Designing a minibinder against a Pseudomonadota recombinase

A surface that mixes nonpolar side chains, charged groups and exposed loop backbone poses a chemical problem: a binder must cover the greasy patches while compensating the polar groups that it shields from water. The target here, a recombinase from Pseudomonadota, presents such a surface to a three-helix minibinder of 77 residues.

Target sequence: MKKEEAQERFDAFLMDMDEQLEWLEDEAEQHGISFDSTPDDFEKLEQLFDLMSSNQEKEYVSKLTTTFARQLGEVVRLNYGGKWVLALEEEKSPHFNMPVIVGHTPVQGVEFAPILVMRAYALRRKKGTLKRAVDAQVDPHPLDLSGMVEE

Starting binder sequence: SLEKKVQEALFNAFQQLKEQDVKDAEEVFLLYSILQARFYAQLQEFEKKNGKKGKRIAKKAEKAFESIFKEFLKEFQ

All structures and outcomes described here are computed predictions, and none comes from experiment. Each trial mutates the best binder so far, called the reference, and is judged against it.

1. The mutation p.Gln36Leu, in helix 2, is predicted to be harmless. Binder Gln36 hydrogen-bonds to the backbone of target Glu111, whereas leucine has no polar group and finds no lasting contact. Binder Tyr32 also loses target Ser93 and His95, while binder Tyr40 gains target Val110. The glutamine's bond appears dispensable, but the starting design remains the reference.

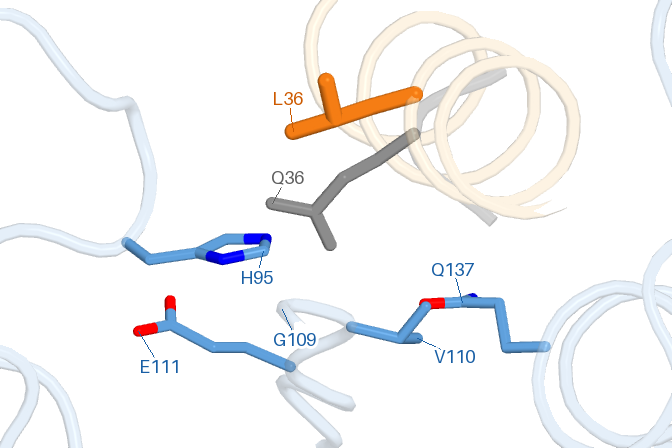
The site of p.Gln36Leu, with the old side chain in gray, the new one in orange, and target residues including Val110 and Glu111 in blue. In every panel, a dashed line is a polar contact in that particular model; the text goes by what most predictions agree on, which may be fewer bonds.

2. Next door, p.Ala37Leu is predicted to be very harmful. Binder Ala37 nestles against target Val110, Gln137 and Pro140, and with leucine there the binder cannot be placed reliably. The likely cause is that a space suited to a methyl group cannot hold a long, branched side chain.

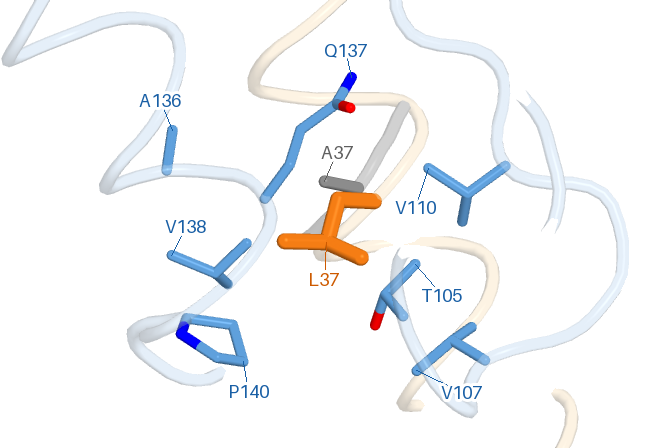
The mutation p.Ala37Leu among target residues including Val110, Gln137 and Pro140.

3. In the loop before helix 2, p.Lys23Glu is predicted to be harmless. Binder Lys23 only grazes target Arg124, and glutamate forms no persistent contact despite its complementary charge. The position seems too peripheral for charge reversal to matter, and lysine stays.

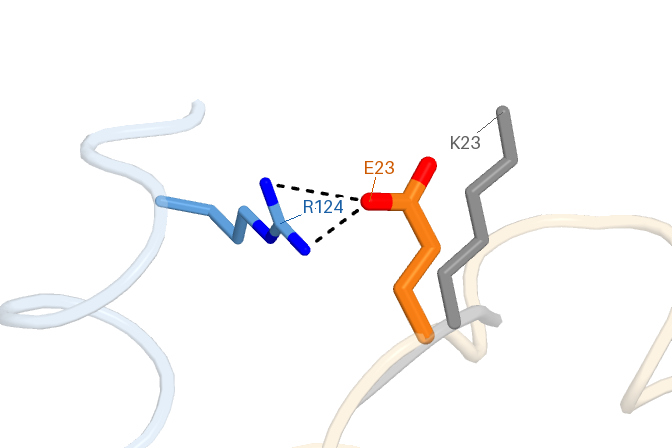
The mutation p.Lys23Glu with target Arg124.

4. Together, p.Glu26Gln, p.Ala37Val and p.Arg38Leu in helix 2 are predicted to be very harmful. In the reference, binder Glu26 lies against target Arg119, and binder Arg38 hydrogen-bonds to the backbone of target His141 and Leu143. The variant yields no trustworthy complex. Crowding by valine at position 37 would fit trial 2, but the three effects cannot be separated.

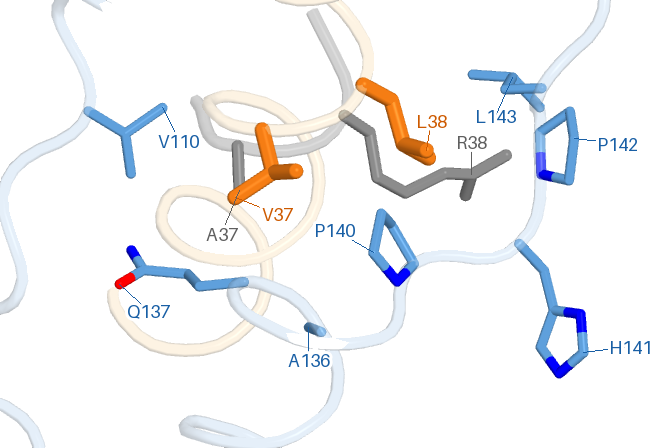
The mutations p.Ala37Val and p.Arg38Leu with target Val110, Gln137 and Pro140 through Leu143.

5. At the start of helix 1, p.Leu2Val is predicted to be very helpful. Binder Leu2 rests on target Met148, while the shorter valine only skims target Met148, Val149 and Glu150. Elsewhere, binder Lys5 meets target Met148, binder Glu19 forms a salt bridge with target Arg132, and binder Leu30 exchanges target Val117 for Thr129, although some other contacts lapse. A smaller side chain may let the binder settle differently, but the local contacts do not explain so large a gain. This variant becomes the reference.

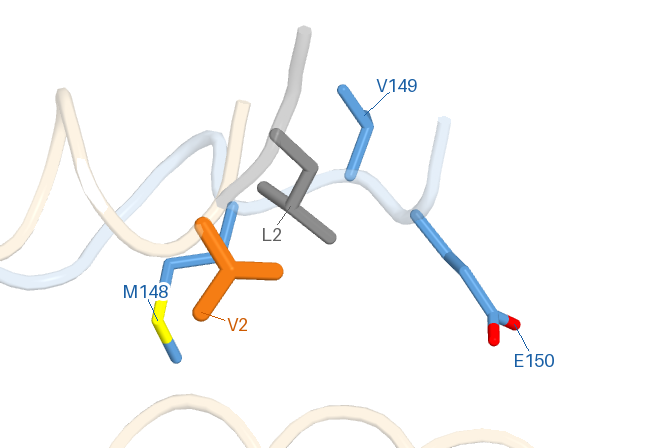
The mutation p.Leu2Val with target Met148, Val149 and Glu150, the old binder superimposed on the new pose.

6. The helix 2 combination p.Glu26Phe, p.Phe29Gln and p.Leu30Val is predicted to be severely harmful. Binder Phe29 normally covers target Pro94 and Leu116, and binder Leu30 touches target Ala120 and Thr129. No dependable arrangement emerges for the variant. Making one nonpolar residue polar and shortening the other plausibly erodes this patch, though the new ring at position 26 may contribute.

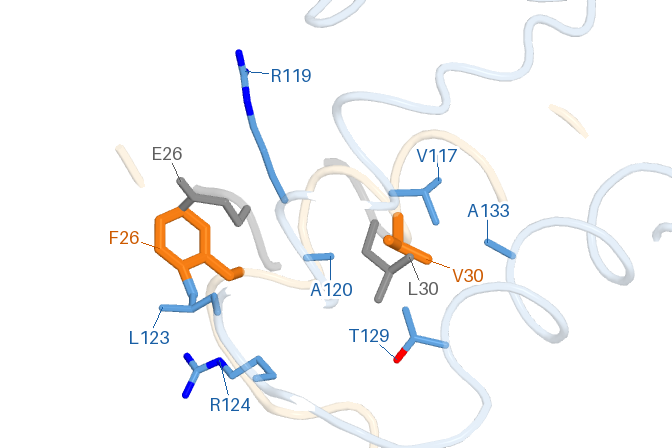
The mutations p.Leu30Val and p.Glu26Phe with target Arg119, Ala120, Leu123 and Thr129.

7. The mutation p.Gln36Phe is predicted to be very harmful. Binder Gln36 contacts target Val110 and bonds to the Glu111 backbone, but phenylalanine leaves the binder's placement uncertain. Because leucine gives up the same bond without penalty in trial 1, the bulk of the rigid ring is the likelier problem.

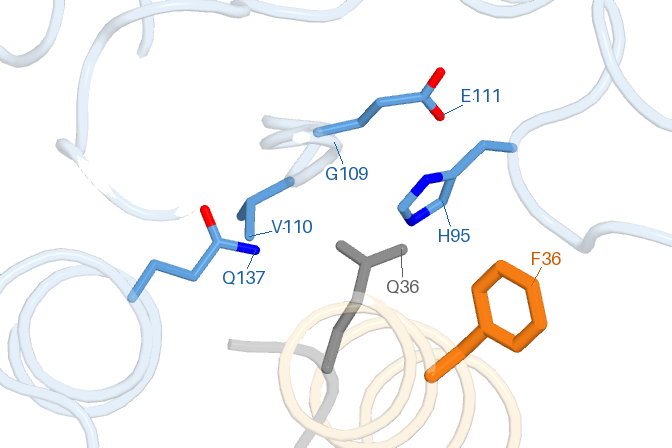
The mutation p.Gln36Phe with target His95, Val110 and Glu111.

8. In helix 1, p.Lys5Arg is predicted to be harmful. Arginine keeps the lysine's charge and its contact with target Met148, and adds target Gly147. Farther away, binder Tyr32 regains its bond to target Ser93, while binder Leu73 leaves target Pro94. These exchanges offer no clear explanation for the decline.

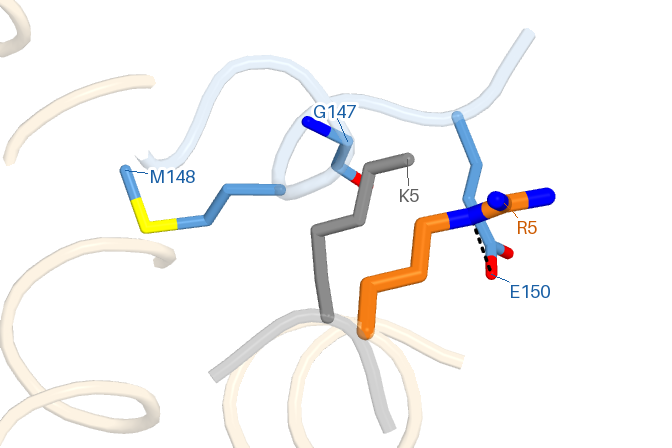
The mutation p.Lys5Arg with target Gly147, Met148 and Glu150, the old binder superimposed on the new pose.

9. Shortening an acidic side chain with p.Glu26Asp is predicted to be harmless. Aspartate still meets target Arg119 and also touches Leu123. Binder Ser33 gains a hydrogen bond to target His95, while binder Glu19 loses its salt bridge to target Arg132. Such trades apparently balance, and the reference is unchanged.

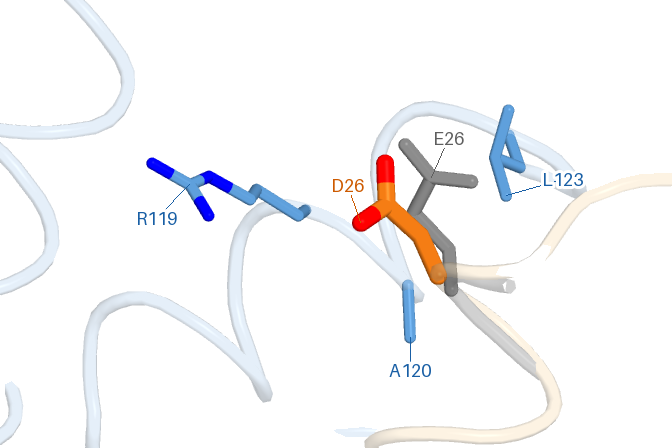
The mutation p.Glu26Asp with target Arg119, Ala120 and Leu123.

10. Adding one carbon with p.Val2Ile is predicted to be harmful. Isoleucine loses even valine's glancing contacts. Two gains from trial 5 also vanish, those of binder Glu19 with target Arg132 and binder Leu30 with target Thr129. Since valine outperforms both leucine and isoleucine, size may matter here through its effect on how the whole binder sits.

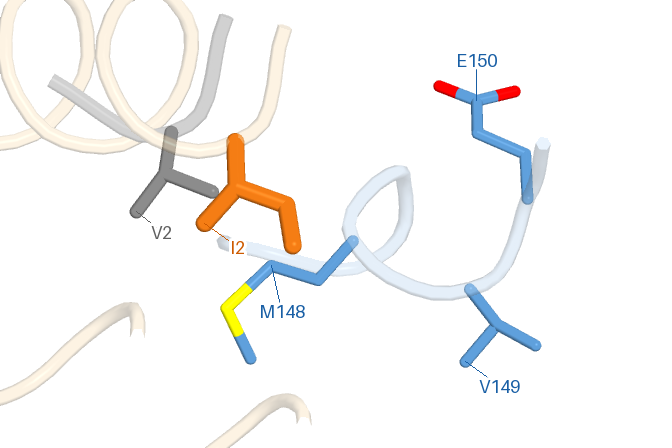
The mutation p.Val2Ile with target Met148, Val149 and Glu150.

11. Along helix 2, p.Ser33Glu, p.Gln42Glu and p.Asn50Tyr are jointly predicted to be helpful. Binder Glu33 keeps serine's backbone hydrogen bond to target Gln137 and reaches farther, bonding to target His95 and the Ala113 backbone. Binder Glu42 retains glutamine's contacts with target Leu143 and Leu145, adding Pro142 and a bond to the Leu145 backbone. Binder Tyr50 leans on target Val149, where asparagine had no regular partner. Carboxylates are good acceptors for backbone amides, which may explain the gain, but no single mutation can be credited. All three enter the reference.

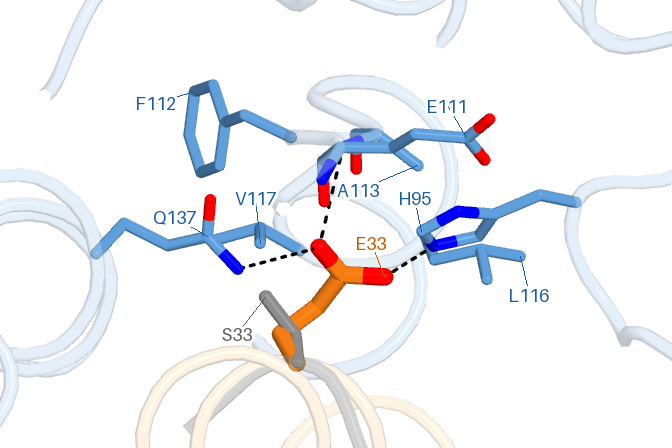
The mutation p.Ser33Glu with target His95, Ala113 and Gln137.

12. The set p.Arg38Leu, p.Phe39Tyr and p.Tyr50Trp is predicted to be very harmful. Binder Leu38 still touches target His141 and Leu143, but arginine's hydrogen bonds to them are gone. Binder positions 39 and 50 lose target Leu145 and Val149, respectively, and the binder shifts. Its hold on this stretch seems to loosen at several points, with each mutation's share unknown.

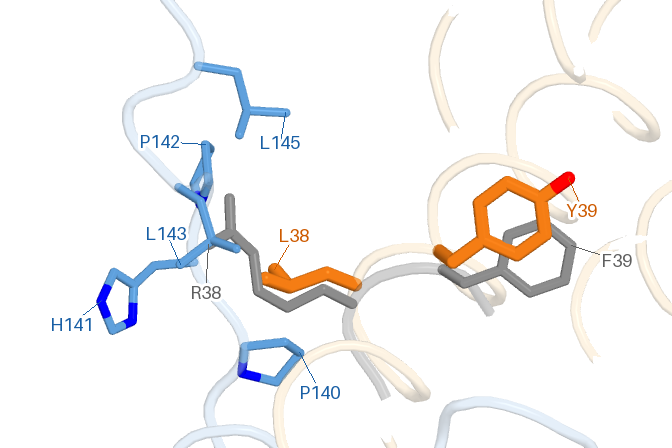
The mutations p.Arg38Leu and p.Phe39Tyr with target His141, Leu143 and Leu145.

13. The mutation p.Ala37Pro is predicted to be harmless. Proline preserves alanine's contacts with target Gln137 and Pro140 and adds Val110 and Ala136. Its compact ring apparently fits where leucine does not, though proline's tendency to strain helices may offset the extra packing. Alanine is retained.

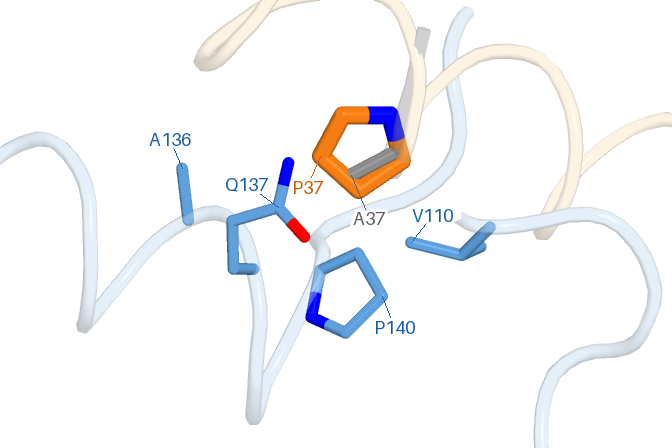
The mutation p.Ala37Pro with target Val110, Ala136, Gln137 and Pro140.

14. Introducing a ring with p.Glu33Tyr is predicted to be severely harmful. Tyrosine still bonds to target His95 and the Ala113 backbone and adds packing against Phe112 and Leu116. However, the backbone bond to target Gln137 disappears, binder Tyr32 loses target Ser93 and His95, and binder Gln36 loses target Val110. The ring probably wins its contacts by displacing its neighbours.

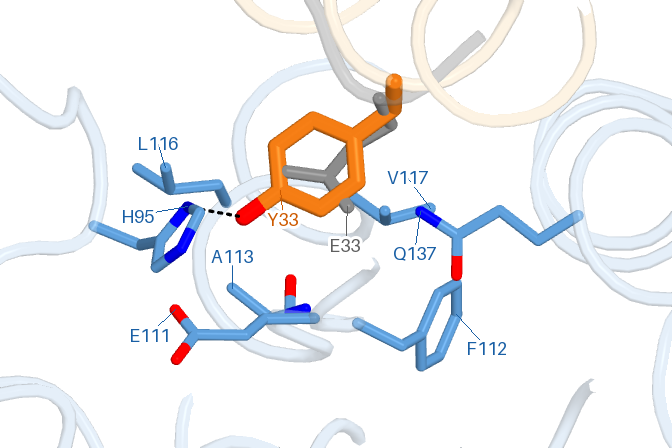
The mutation p.Glu33Tyr with target His95, Phe112, Ala113 and Leu116.

15. Removing a charge with p.Glu42Met is predicted to be harmful. Methionine stays against target Leu143 and Leu145 but gives up Pro142 and the bond to the Leu145 backbone. Binder Phe39 also parts from target Leu145, and binder Phe46 from target Met148 and Val149. A polar residue at position 42 may help position this segment for the neighbouring rings.

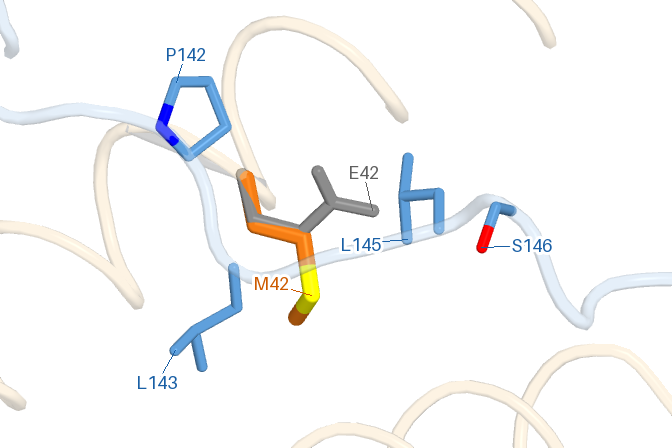
The mutation p.Glu42Met with target Pro142, Leu143 and Leu145.

16. Near the start of helix 2, p.Glu26Gly is predicted to be helpful. Glycine forfeits glutamate's contact with target Arg119 and merely brushes Ala120, Leu123 and Arg124. Binder Glu19 gains a salt bridge to target Arg124 and packing against Lys126 and Arg132, while binder Glu27 and Phe29 lose some packing. Removing the side chain, or freeing the backbone, may let the preceding loop approach this basic patch in a way that aspartate does not. The mutation joins the reference.

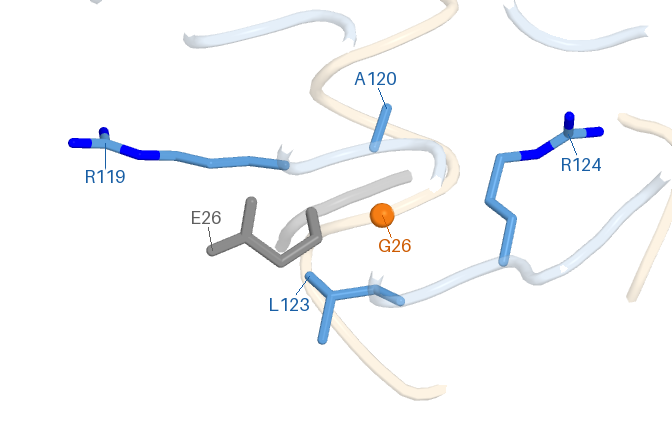
The mutation p.Glu26Gly with target Arg119, Ala120, Leu123 and Arg124.

17. In helix 1, p.Ala13Ile is predicted to be harmful. Alanine's faint contact with target Leu143 gives way to an equally faint one with Leu145. Binder Val6 and Leu10 gain packing, but binder Lys5 loses target Gly147 and Met148, and binder Leu17 loses its backbone bond to target Arg132. The larger side chain may reposition helix 1, and it is not kept.

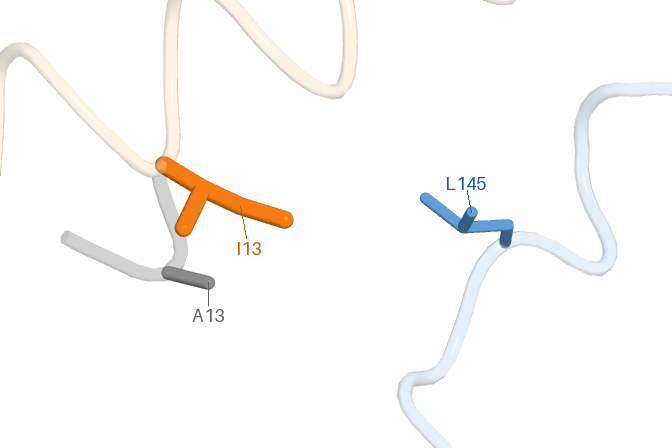
The mutation p.Ala13Ile with target Leu145, the old binder superimposed on the new pose.

The best design is that of trial 16, carrying p.Leu2Val, p.Glu26Gly, p.Ser33Glu, p.Gln42Glu and p.Asn50Tyr. It is predicted to be far better than the start, and its interface is modelled with confidence.

Final binder sequence: SVEKKVQEALFNAFQQLKEQDVKDAGEVFLLYEILQARFYAELQEFEKKYGKKGKRIAKKAEKAFESIFKEFLKEFQ

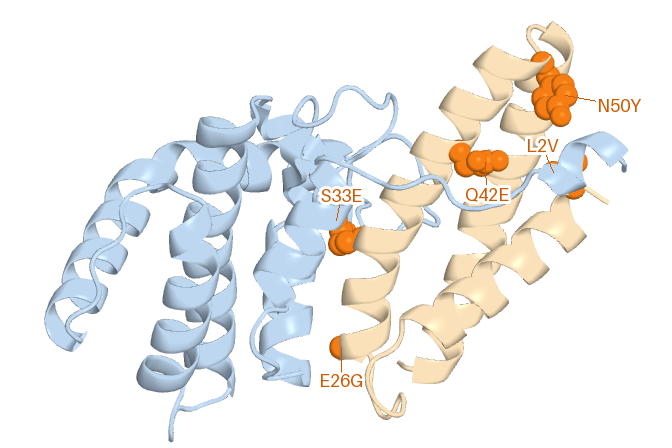
The whole final complex, with the target in pale blue, the binder in pale orange and the side chains that differ from the start as orange spheres.

The predictions favor an interface carried mainly by binder helix 2, with hydrogen bonds to the target's backbone set among nonpolar contacts. Glutamates at binder positions 33 and 42 supply such bonds to target Ala113 and Leu145, and are favored as a group with tyrosine at 50. Binder Phe29 and Leu30 cover the target's helical patch, while binder Arg38, Phe39 and Phe46 line the stretch from target His141 to Val149, although none of these five is tested alone. At the edges, the predictions favor valine at binder position 2 and glycine at 26, with the acidic Glu19 and Glu27 facing target arginines.

Added bulk is the main thing to avoid. Binder position 37 is best kept compact, as alanine or proline, and aromatic rings at 33 and 36 are strongly disfavored. The predictions also go against methionine at 42, arginine at 5 and isoleucine at 2 or 13, even though each brings new contacts somewhere along the interface.